# Reading a minibinder interface on a bacterial DUF669 protein

Our target was a bacterial DUF669 domain-containing protein, with this sequence: MATINFNVSEVAPAEEFKPLPEGKYEAVISDSDVKATRAGNGSYIQLEFEVVSGEHKGRRLWGRYNVENTNREAVEIGRAQFSAVCQAAGVPNPHDTAELHNRTLVLSVRCKRRKDTDELENVISGYKPKETAAQPAAPVQQQPATAPWARK

Our starting design was a helical minibinder of 94 residues: SELRRAKERFIEILYVPNFDADEARAALKDTRAAYEKVKARLGARNPEAARRLDYLFDELDKYLNMGSNALMGGEGYDALVEFFNTLEEILALQ

Structure prediction before any mutation:
Amino acid sequence: MATINFNVSEVAPAEEFKPLPEGKYEAVISDSDVKATRAGNGSYIQLEFEVVSGEHKGRRLWGRYNVENTNREAVEIGRAQFSAVCQAAGVPNPHDTAELHNRTLVLSVRCKRRKDTDELENVISGYKPKETAAQPAAPVQQQPATAPWARK
Amino acid sequence: SELRRAKERFIEILYVPNFDADEARAALKDTRAAYEKVKARLGARNPEAARRLDYLFDELDKYLNMGSNALMGGEGYDALVEFFNTLEEILALQ
């Protein structure tokens, strides 16, 4: 399942949809792809998220995680951000992006105005595990995104 | 060095996928302030890298003002890679 034989036509352009209102959205990871960076010196993972409940069910968002590059510090940043998604999805150490498919998480979504187009766009500003319906006061067992390779 | 520590604090903010762009801009400003303290000495030894770094500080601030997505996507990320490469050229002169 890890192959890239099947490209979702990249990028749903913003003009097809108005931006989502700011808020939290329960979503599922519906697809993944690995693509070369624009400069050609690395690769990134693109995740597709689909909102699964509420007024905006069916809306899609994408995340980009720059996980390979020639610059080590840039790679560490991208891998740390990707790890946060994996932890929120409950798959903290995937070996294949397909392991993330059909996992549910909560996205924090903001609207930001792009300087170059003066249009609003959604940004995913955070990833959280889906809350359970029961409310135990259970101790937290995970930390915010921690980059395993940044720790050593 | 003060410059390397400032860079590391900037990088740590970026580890968070929802990083606060204003916090990152402040850390970038601190990194630039640290660079300015050594710019005359180290920049003279590699004027092209110094000029490139000045440009890249401006570019990163621009992308951060647009938001974390702008920095981490496409052109912003390419600028970030070049920034780290160029800053290391300067740091290697210490």

Let's begin with the site. The binder's first and last helices met a target helix carrying E73, A74, I77 and Q81. Nearby lay the target's strand residues R64, N66 and V123, and its loop residues R38, N71 and K115. Every structure here was a computed model of the two proteins together, and every binding outcome a prediction rather than a measurement. Each trial was built on, and compared with, the best design so far, which we'll call the template.

## Trial 1: M72Q+Y77Q

Binder M72 touched target I77 and hydrogen-bonded through its backbone to target N66. Binder Y77 lay against target N66 and A74, bonding to the latter's backbone. With glutamine at both positions, predicted affinity decreased sharply. No reliable pose emerged. Losing hydrophobic surface may have mattered, but either substitution could have been responsible.

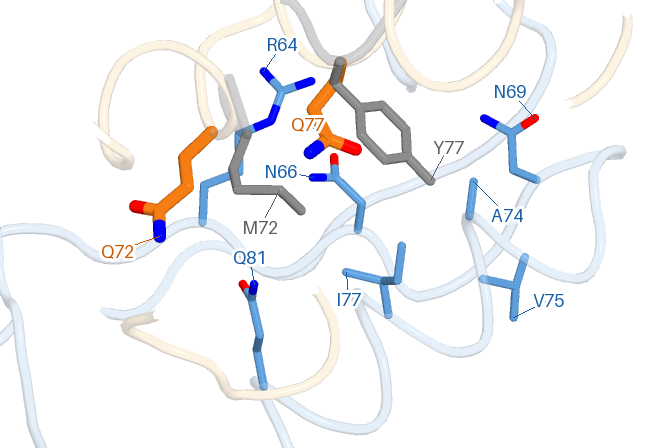
M72Q+Y77Q laid onto the template's pose, with old side chains gray, new ones orange, and target residues, including N66, A74 and I77, blue. Here and below, any dashes link polar atoms that lie close in one sampled model; the discussion ignores those that don't recur across predictions.

## Trial 2: N69H+Y77Q

Here Y77Q was paired with histidine at binder N69, which had rested on target V123. The variant ranked far worse, again without a dependable pose. The shared substitution cast suspicion on losing the tyrosine ring, though it did not prove the case.

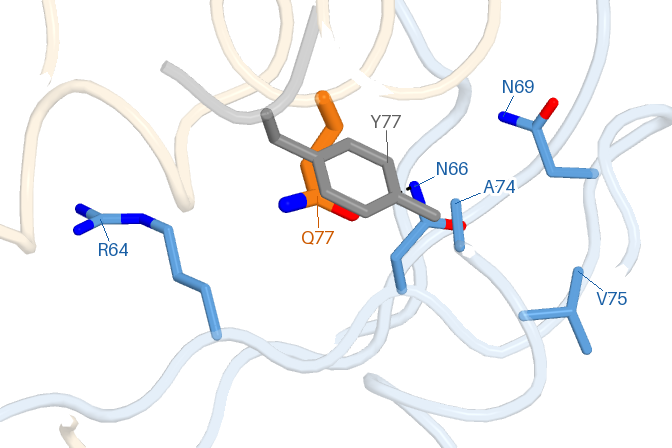
Y77Q near target N66, N69 and A74.

## Trial 3: Y15K+G73Q+F84L

Binder Y15 covered target E76, I77 and A80, binder G73 grazed target R64, and binder F84 met target N71, E73, A74 and I77. Replacing them brought a large predicted gain, and this became the template.

K15 kept the tyrosine's partners, Q73 settled against target R64, and L84 let go of target I77. Binder Y77 also gained a hydrogen bond to target N69. Lysine plausibly suited the acidic target E76, while glutamine offered surface that glycine lacked, but the credit belonged to the set.

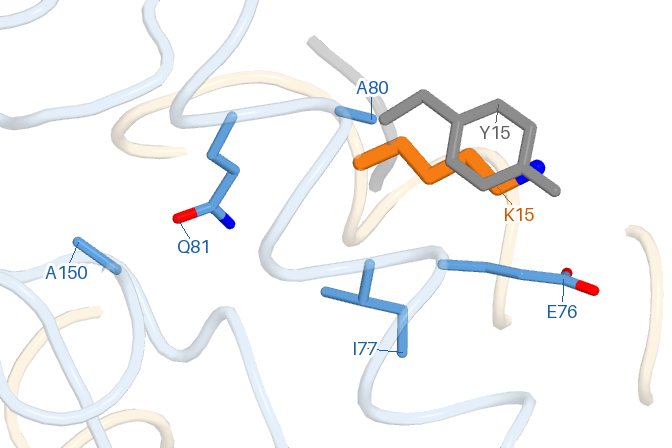
Y15K near target E76, I77 and A80.

## Trial 4: D22W+V81Y+L84R

Binder D22 had no steady partner, V81 touched target N69, and binder L84 sat against target N71, E73 and A74. The result was a large predicted loss. The binder could not be placed with confidence, so crowding by tyrosine or burial of arginine's charge remained guesses.

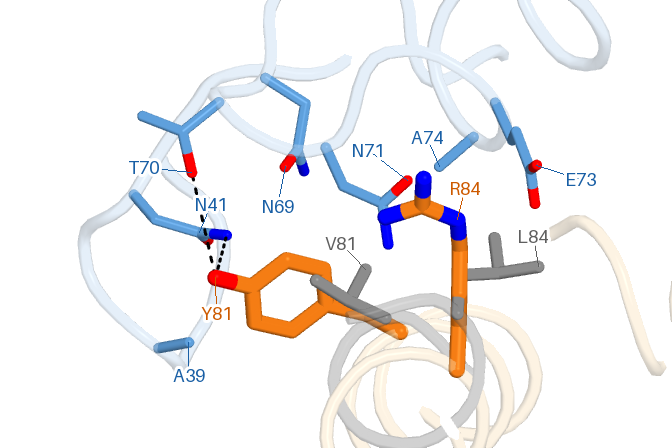
V81Y+L84R near target N69, N71 and E73.

## Trial 5: N18W+N65W+L84T

Binder N18 lay along target V123, I124 and S125, binder N65 brushed target K115, and binder L84 met the start of the target helix. This combination ranked far worse.

W18 retained only target S125, W65 reached target K115 and D116, and T84 traded leucine's packing for a hydrogen bond to target N71. Perhaps the new contacts could not repay the packing lost at binder positions 18 and 84.

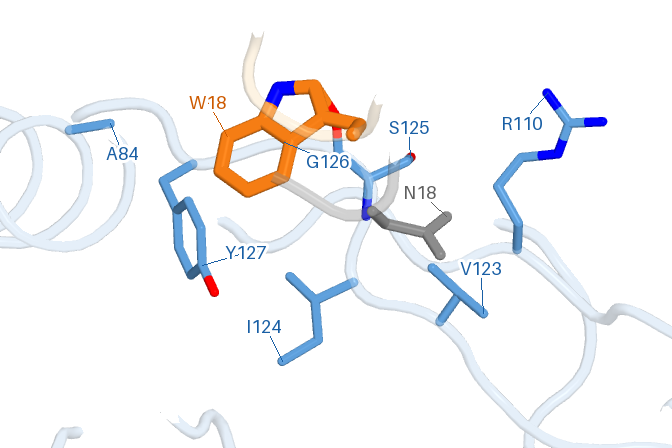
N18W near target V123, I124 and S125.

## Trial 6: P17L+M66N+Y77Q

Binder P17 nestled against target Q81, A84 and Y127, and binder M66 against target D116. Binder Y77 touched target T37 and N66 and bonded to target N69. Predicted affinity decreased steeply.

The binder shifted: L17 lost target Q81, binder N66 met target K112, and Q77 hardly reached target N66. Both proline's rigidity and tyrosine's broad ring may have helped hold the earlier pose.

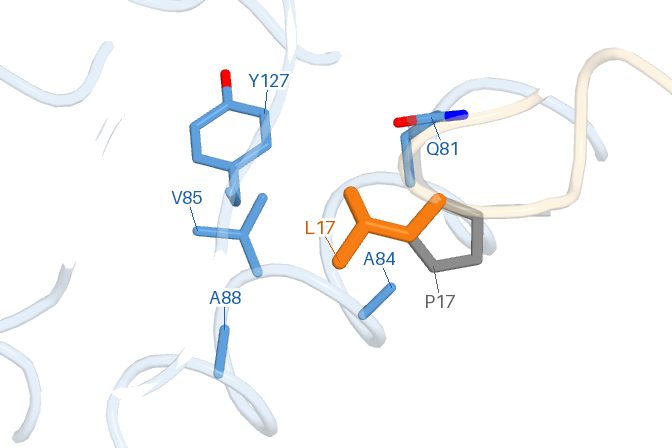
P17L near target Q81, A84 and Y127, with the old binder laid onto the new pose.

## Trial 7: L14F+M66L+V81F

Binder L14 touched target I77 and bonded through its backbone to target Q81, while binder M66 and V81 met target D116 and N69, respectively. All stayed hydrophobic, and the variant ranked far worse. No trustworthy pose was available to explain why, although the phenylalanines may have needed more room than the site offered.

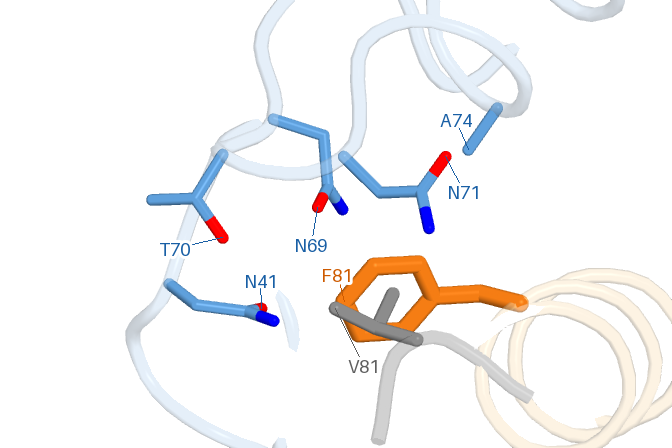
V81F near target N69, N71 and A74.

## Trial 8: S68W+D78F

Binder S68 had no lasting contact, whereas D78 formed a salt bridge with target R38. Making both aromatic gave a large predicted loss.

W68 reached target Q81, F78 only skimmed target R38, and in the shifted pose binder P17 left target Q81 and Y127. Tryptophan may have displaced that loop, with the missing salt bridge a possible further cost.

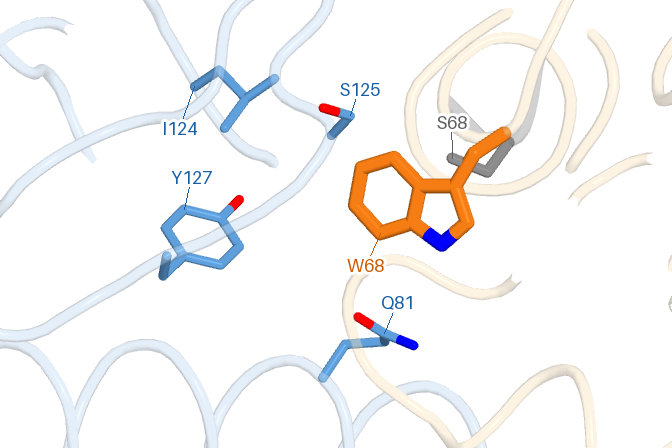
S68W near target Q81, I124 and Y127, with the old binder laid onto the new pose.

## Trial 9: M66W+V81Q

Binder M66 had leaned on target D116, and binder V81 on target N69. With tryptophan and glutamine in their places, predicted affinity decreased greatly.

W66 met target K112 and binder Q81 hydrogen-bonded to target N69, but binder E75 lost its salt bridge to target R38. A longer, polar side chain may have been a poor substitute for valine's compact fit.

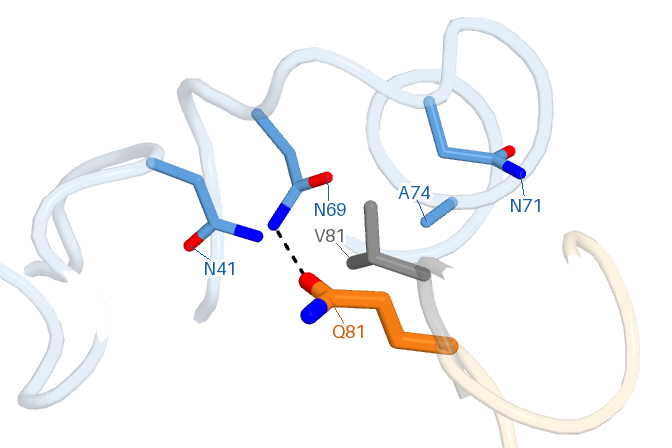
V81Q near target N41, N69 and N71.

## Trial 10: N69G+E88R

Binder N69 lightly touched target E121 and V123, and binder E88 sat near the like charge of target E73. The pair of substitutions ranked worse.

R88 did form a salt bridge with target E73, while G69 made no steady contact. Glycine may have loosened its helix, and an exposed salt bridge often earns little in water.

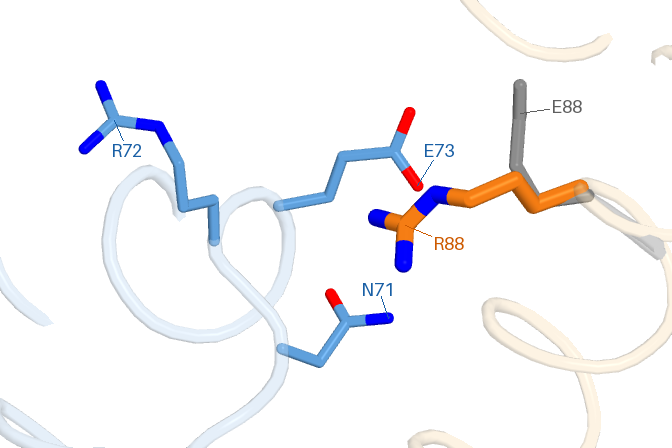
E88R near target N71, R72 and E73.

## Trial 11: N18G+L84F

Binder N18 rested on target V123, I124 and S125, and binder L84 on target N71, E73 and A74. With glycine in the loop and the original phenylalanine restored, predicted affinity increased. This became the template, retaining Y15K and G73Q.

G18 made a backbone-to-backbone hydrogen bond with target I124, and F84 covered target E73 and I77. Binder N69 also bonded to the backbone of target N122. Glycine's flexibility probably helped the loop approach the strand, though its contribution was not separated from phenylalanine's.

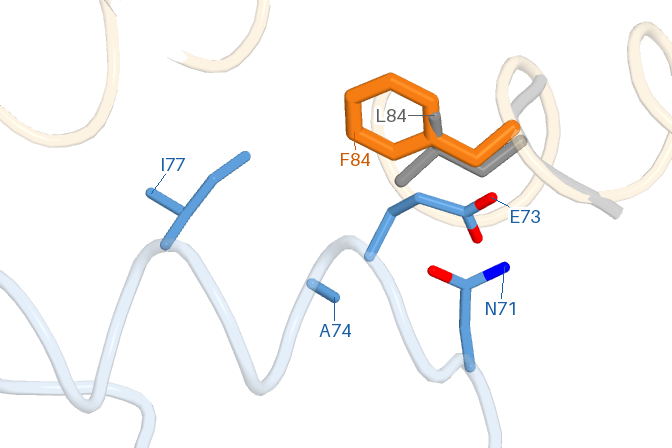
L84F near target E73, A74 and I77.

## Trial 12: G18N+Y77M+V81A

Binder G18 held that backbone bond, Y77 touched target T37, N66 and A74, and binder V81 met target N69 and N71. A large predicted loss followed their replacement.

The pose moved, N18 lacked the bond, M77 kept only target N66, and A81 scarcely reached target N69. Smaller side chains at 77 and 81 likely left that patch underfilled.

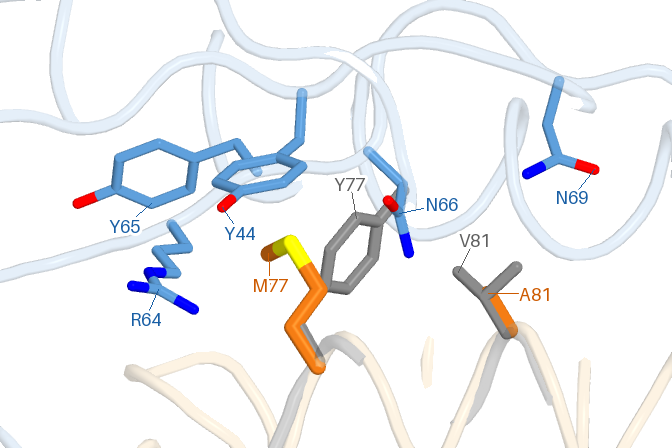
Y77M+V81A near target R64, N66 and N69, with the old binder laid onto the new pose.

## Trial 13: N65L+S68P+E88N

Binder N65 touched target K115, binder S68 grazed target V123, and binder E88 remained near target E73. The variant ranked about level, so the template stayed.

L65 added a backbone bond to target K115, P68 rested on target V123, and N88 hydrogen-bonded to target E73. These attractive contacts did not explain the flat result; proline's strain on a helix may have offset them.

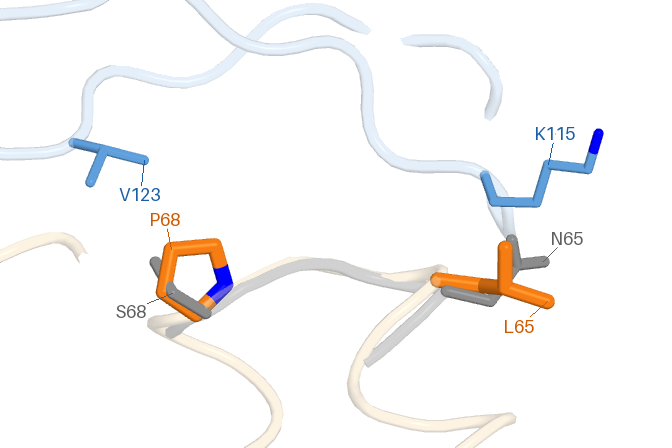
N65L+S68P near target K115 and V123.

## Trial 14: N65W+M66W+N69R

Binder N65, M66 and N69 contacted target K115, D116 and the N122 backbone, respectively. Enlarging them left predicted affinity essentially unchanged, and the template was kept.

The tryptophans lay against the same loop residues, and R69 added a salt bridge to target E121. This edge seemed to accept bulk without rewarding it, making V81Q the likelier problem in trial 9.

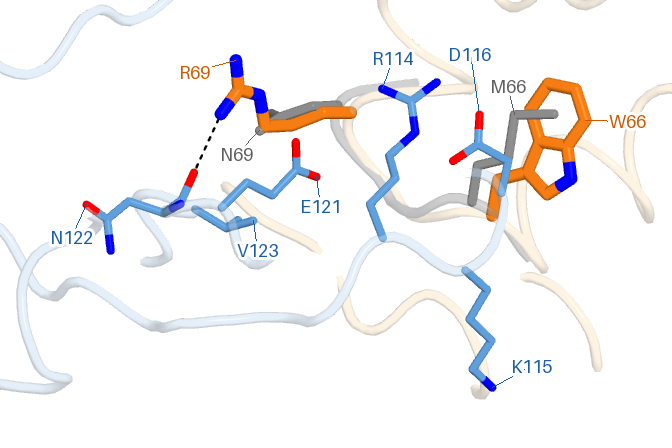
M66W+N69R near target K115, D116 and E121.

## Trial 15: P17Q+Q73W

Binder P17 sat against target Q81 and Y127, and binder Q73 against target R64. Predicted affinity decreased with these substitutions.

Q17 touched target I124 and Y127, and W73 covered target G63 and R64. However, binder G18 and N69 lost their hydrogen bonds to the target strand, suggesting that proline had helped position the neighbouring backbone.

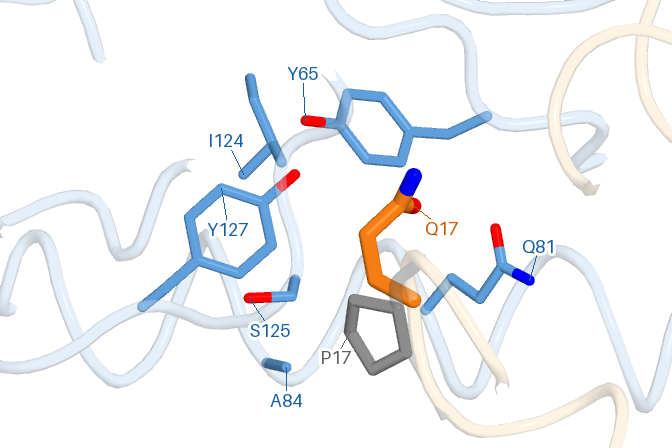
P17Q near target Q81, I124 and Y127.

## Trial 16: M66G+D78T

Binder M66 touched target D116, and binder D78 paired with target R38. Replacing both produced no clear predicted gain or loss, and neither was carried forward.

G66 made only glancing contacts, T78 met target A39, and binder N65 picked up target D116. Both old side chains appeared dispensable here, which pointed toward a problem of bulk in trial 8.

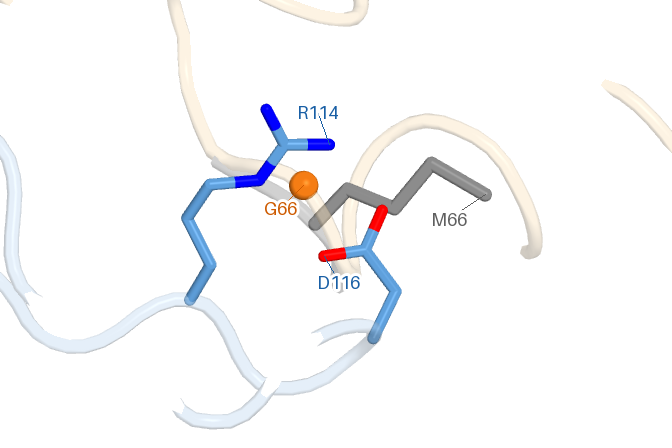
M66G near target R114 and D116.

## Trial 17: E75W+Y77N+N85T

Binder E75 formed a salt bridge with target R38, binder Y77 spanned target T37, N66 and A74, and binder N85 bonded to target N71. This variant ranked worse.

T85 preserved its bond, but W75 met target R38 without a charge pair, and N77 only brushed target N66. Binder M72 also lost its backbone bond there. The missing ring and the missing charge were both plausible causes.

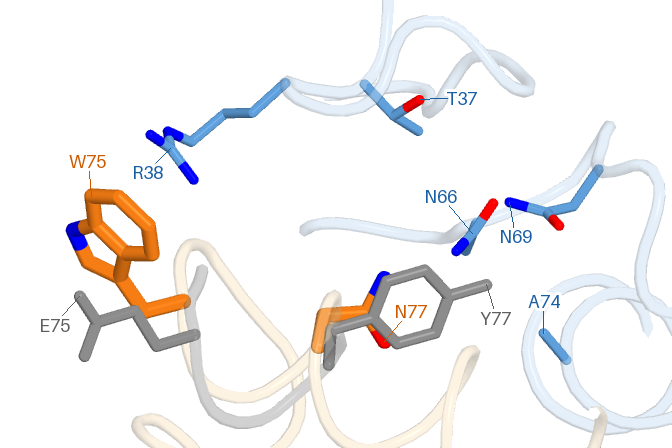
E75W+Y77N near target T37, R38 and N66.

## Trial 18: Q73Y+V81L+N85T

Binder Q73 touched target R64, binder V81 met target N69 and N71, and binder N85 bonded to target N71. The predicted loss was large.

Y73 and T85 kept their partners, while L81 engaged target N71 but left target N69. Binder M72 lost its bond to target N66, and binder E75 parted from target R38. Even leucine's modest extra length may have disturbed how the helix sat.

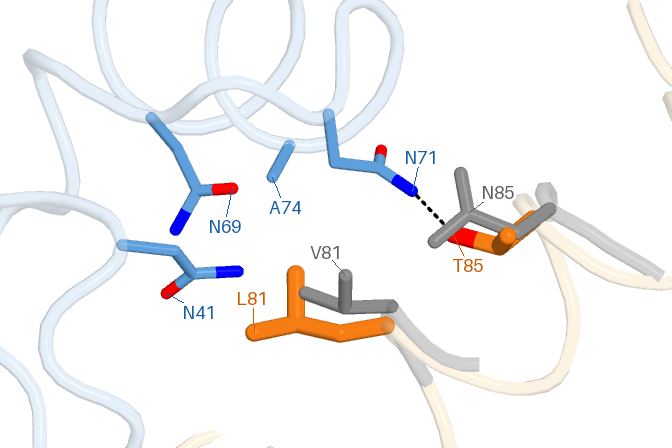
V81L+N85T near target N69, N71 and A74.

## What this target asked of a binder

The best design came from trial 11. It differed from the start by Y15K+N18G+G73Q, ranked far better, and had a confidently predicted interface.

Its sequence was: SELRRAKERFIEILKVPGFDADEARAALKDTRAAYEKVKARLGARNPEAARRLDYLFDELDKYLNMGSNALMQGEGYDALVEFFNTLEEILALQ

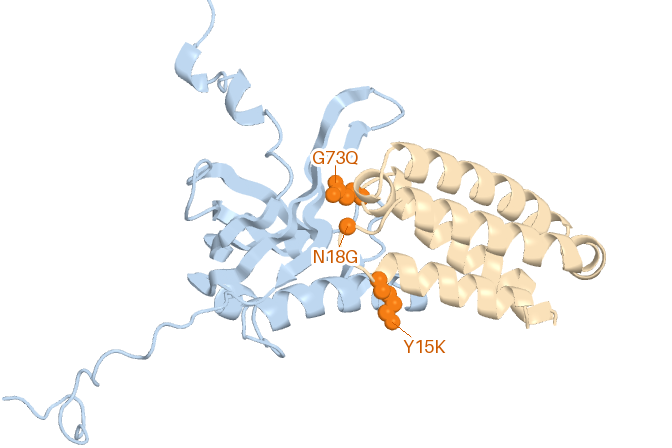
The whole final complex, with the target pale blue, the binder pale orange, and the changes Y15K+N18G+G73Q as orange spheres.

So what should we take away? Substitutions always came in groups, so the preferences at single positions were inferences. Along the target helix, the predictions favored hydrophobic binder residues I11, L14 and F84 around target I77, with leucine also workable at 84, and binder K15 forming a salt bridge to target E76. They favored aromatic Y77 against target N66 and compact V81 against target N69 and N71; every variant replacing either ranked worse.

In the binder's loops, they favored rigid P17 beside flexible G18, which bonded to the backbone of target I124, and glutamine at 73 against target R64. Binder M72's backbone bond to target N66 and binder E75's salt bridge to target R38 also looked worth preserving, while binder positions 65, 66 and 78 allowed some freedom.

The predictions argued against combinations with large aromatics at binder positions 18, 68, 73 or 81, or with polar residues at 84. An added hydrogen bond or salt bridge was no guarantee of a predicted gain, especially when existing packing was lost along the way.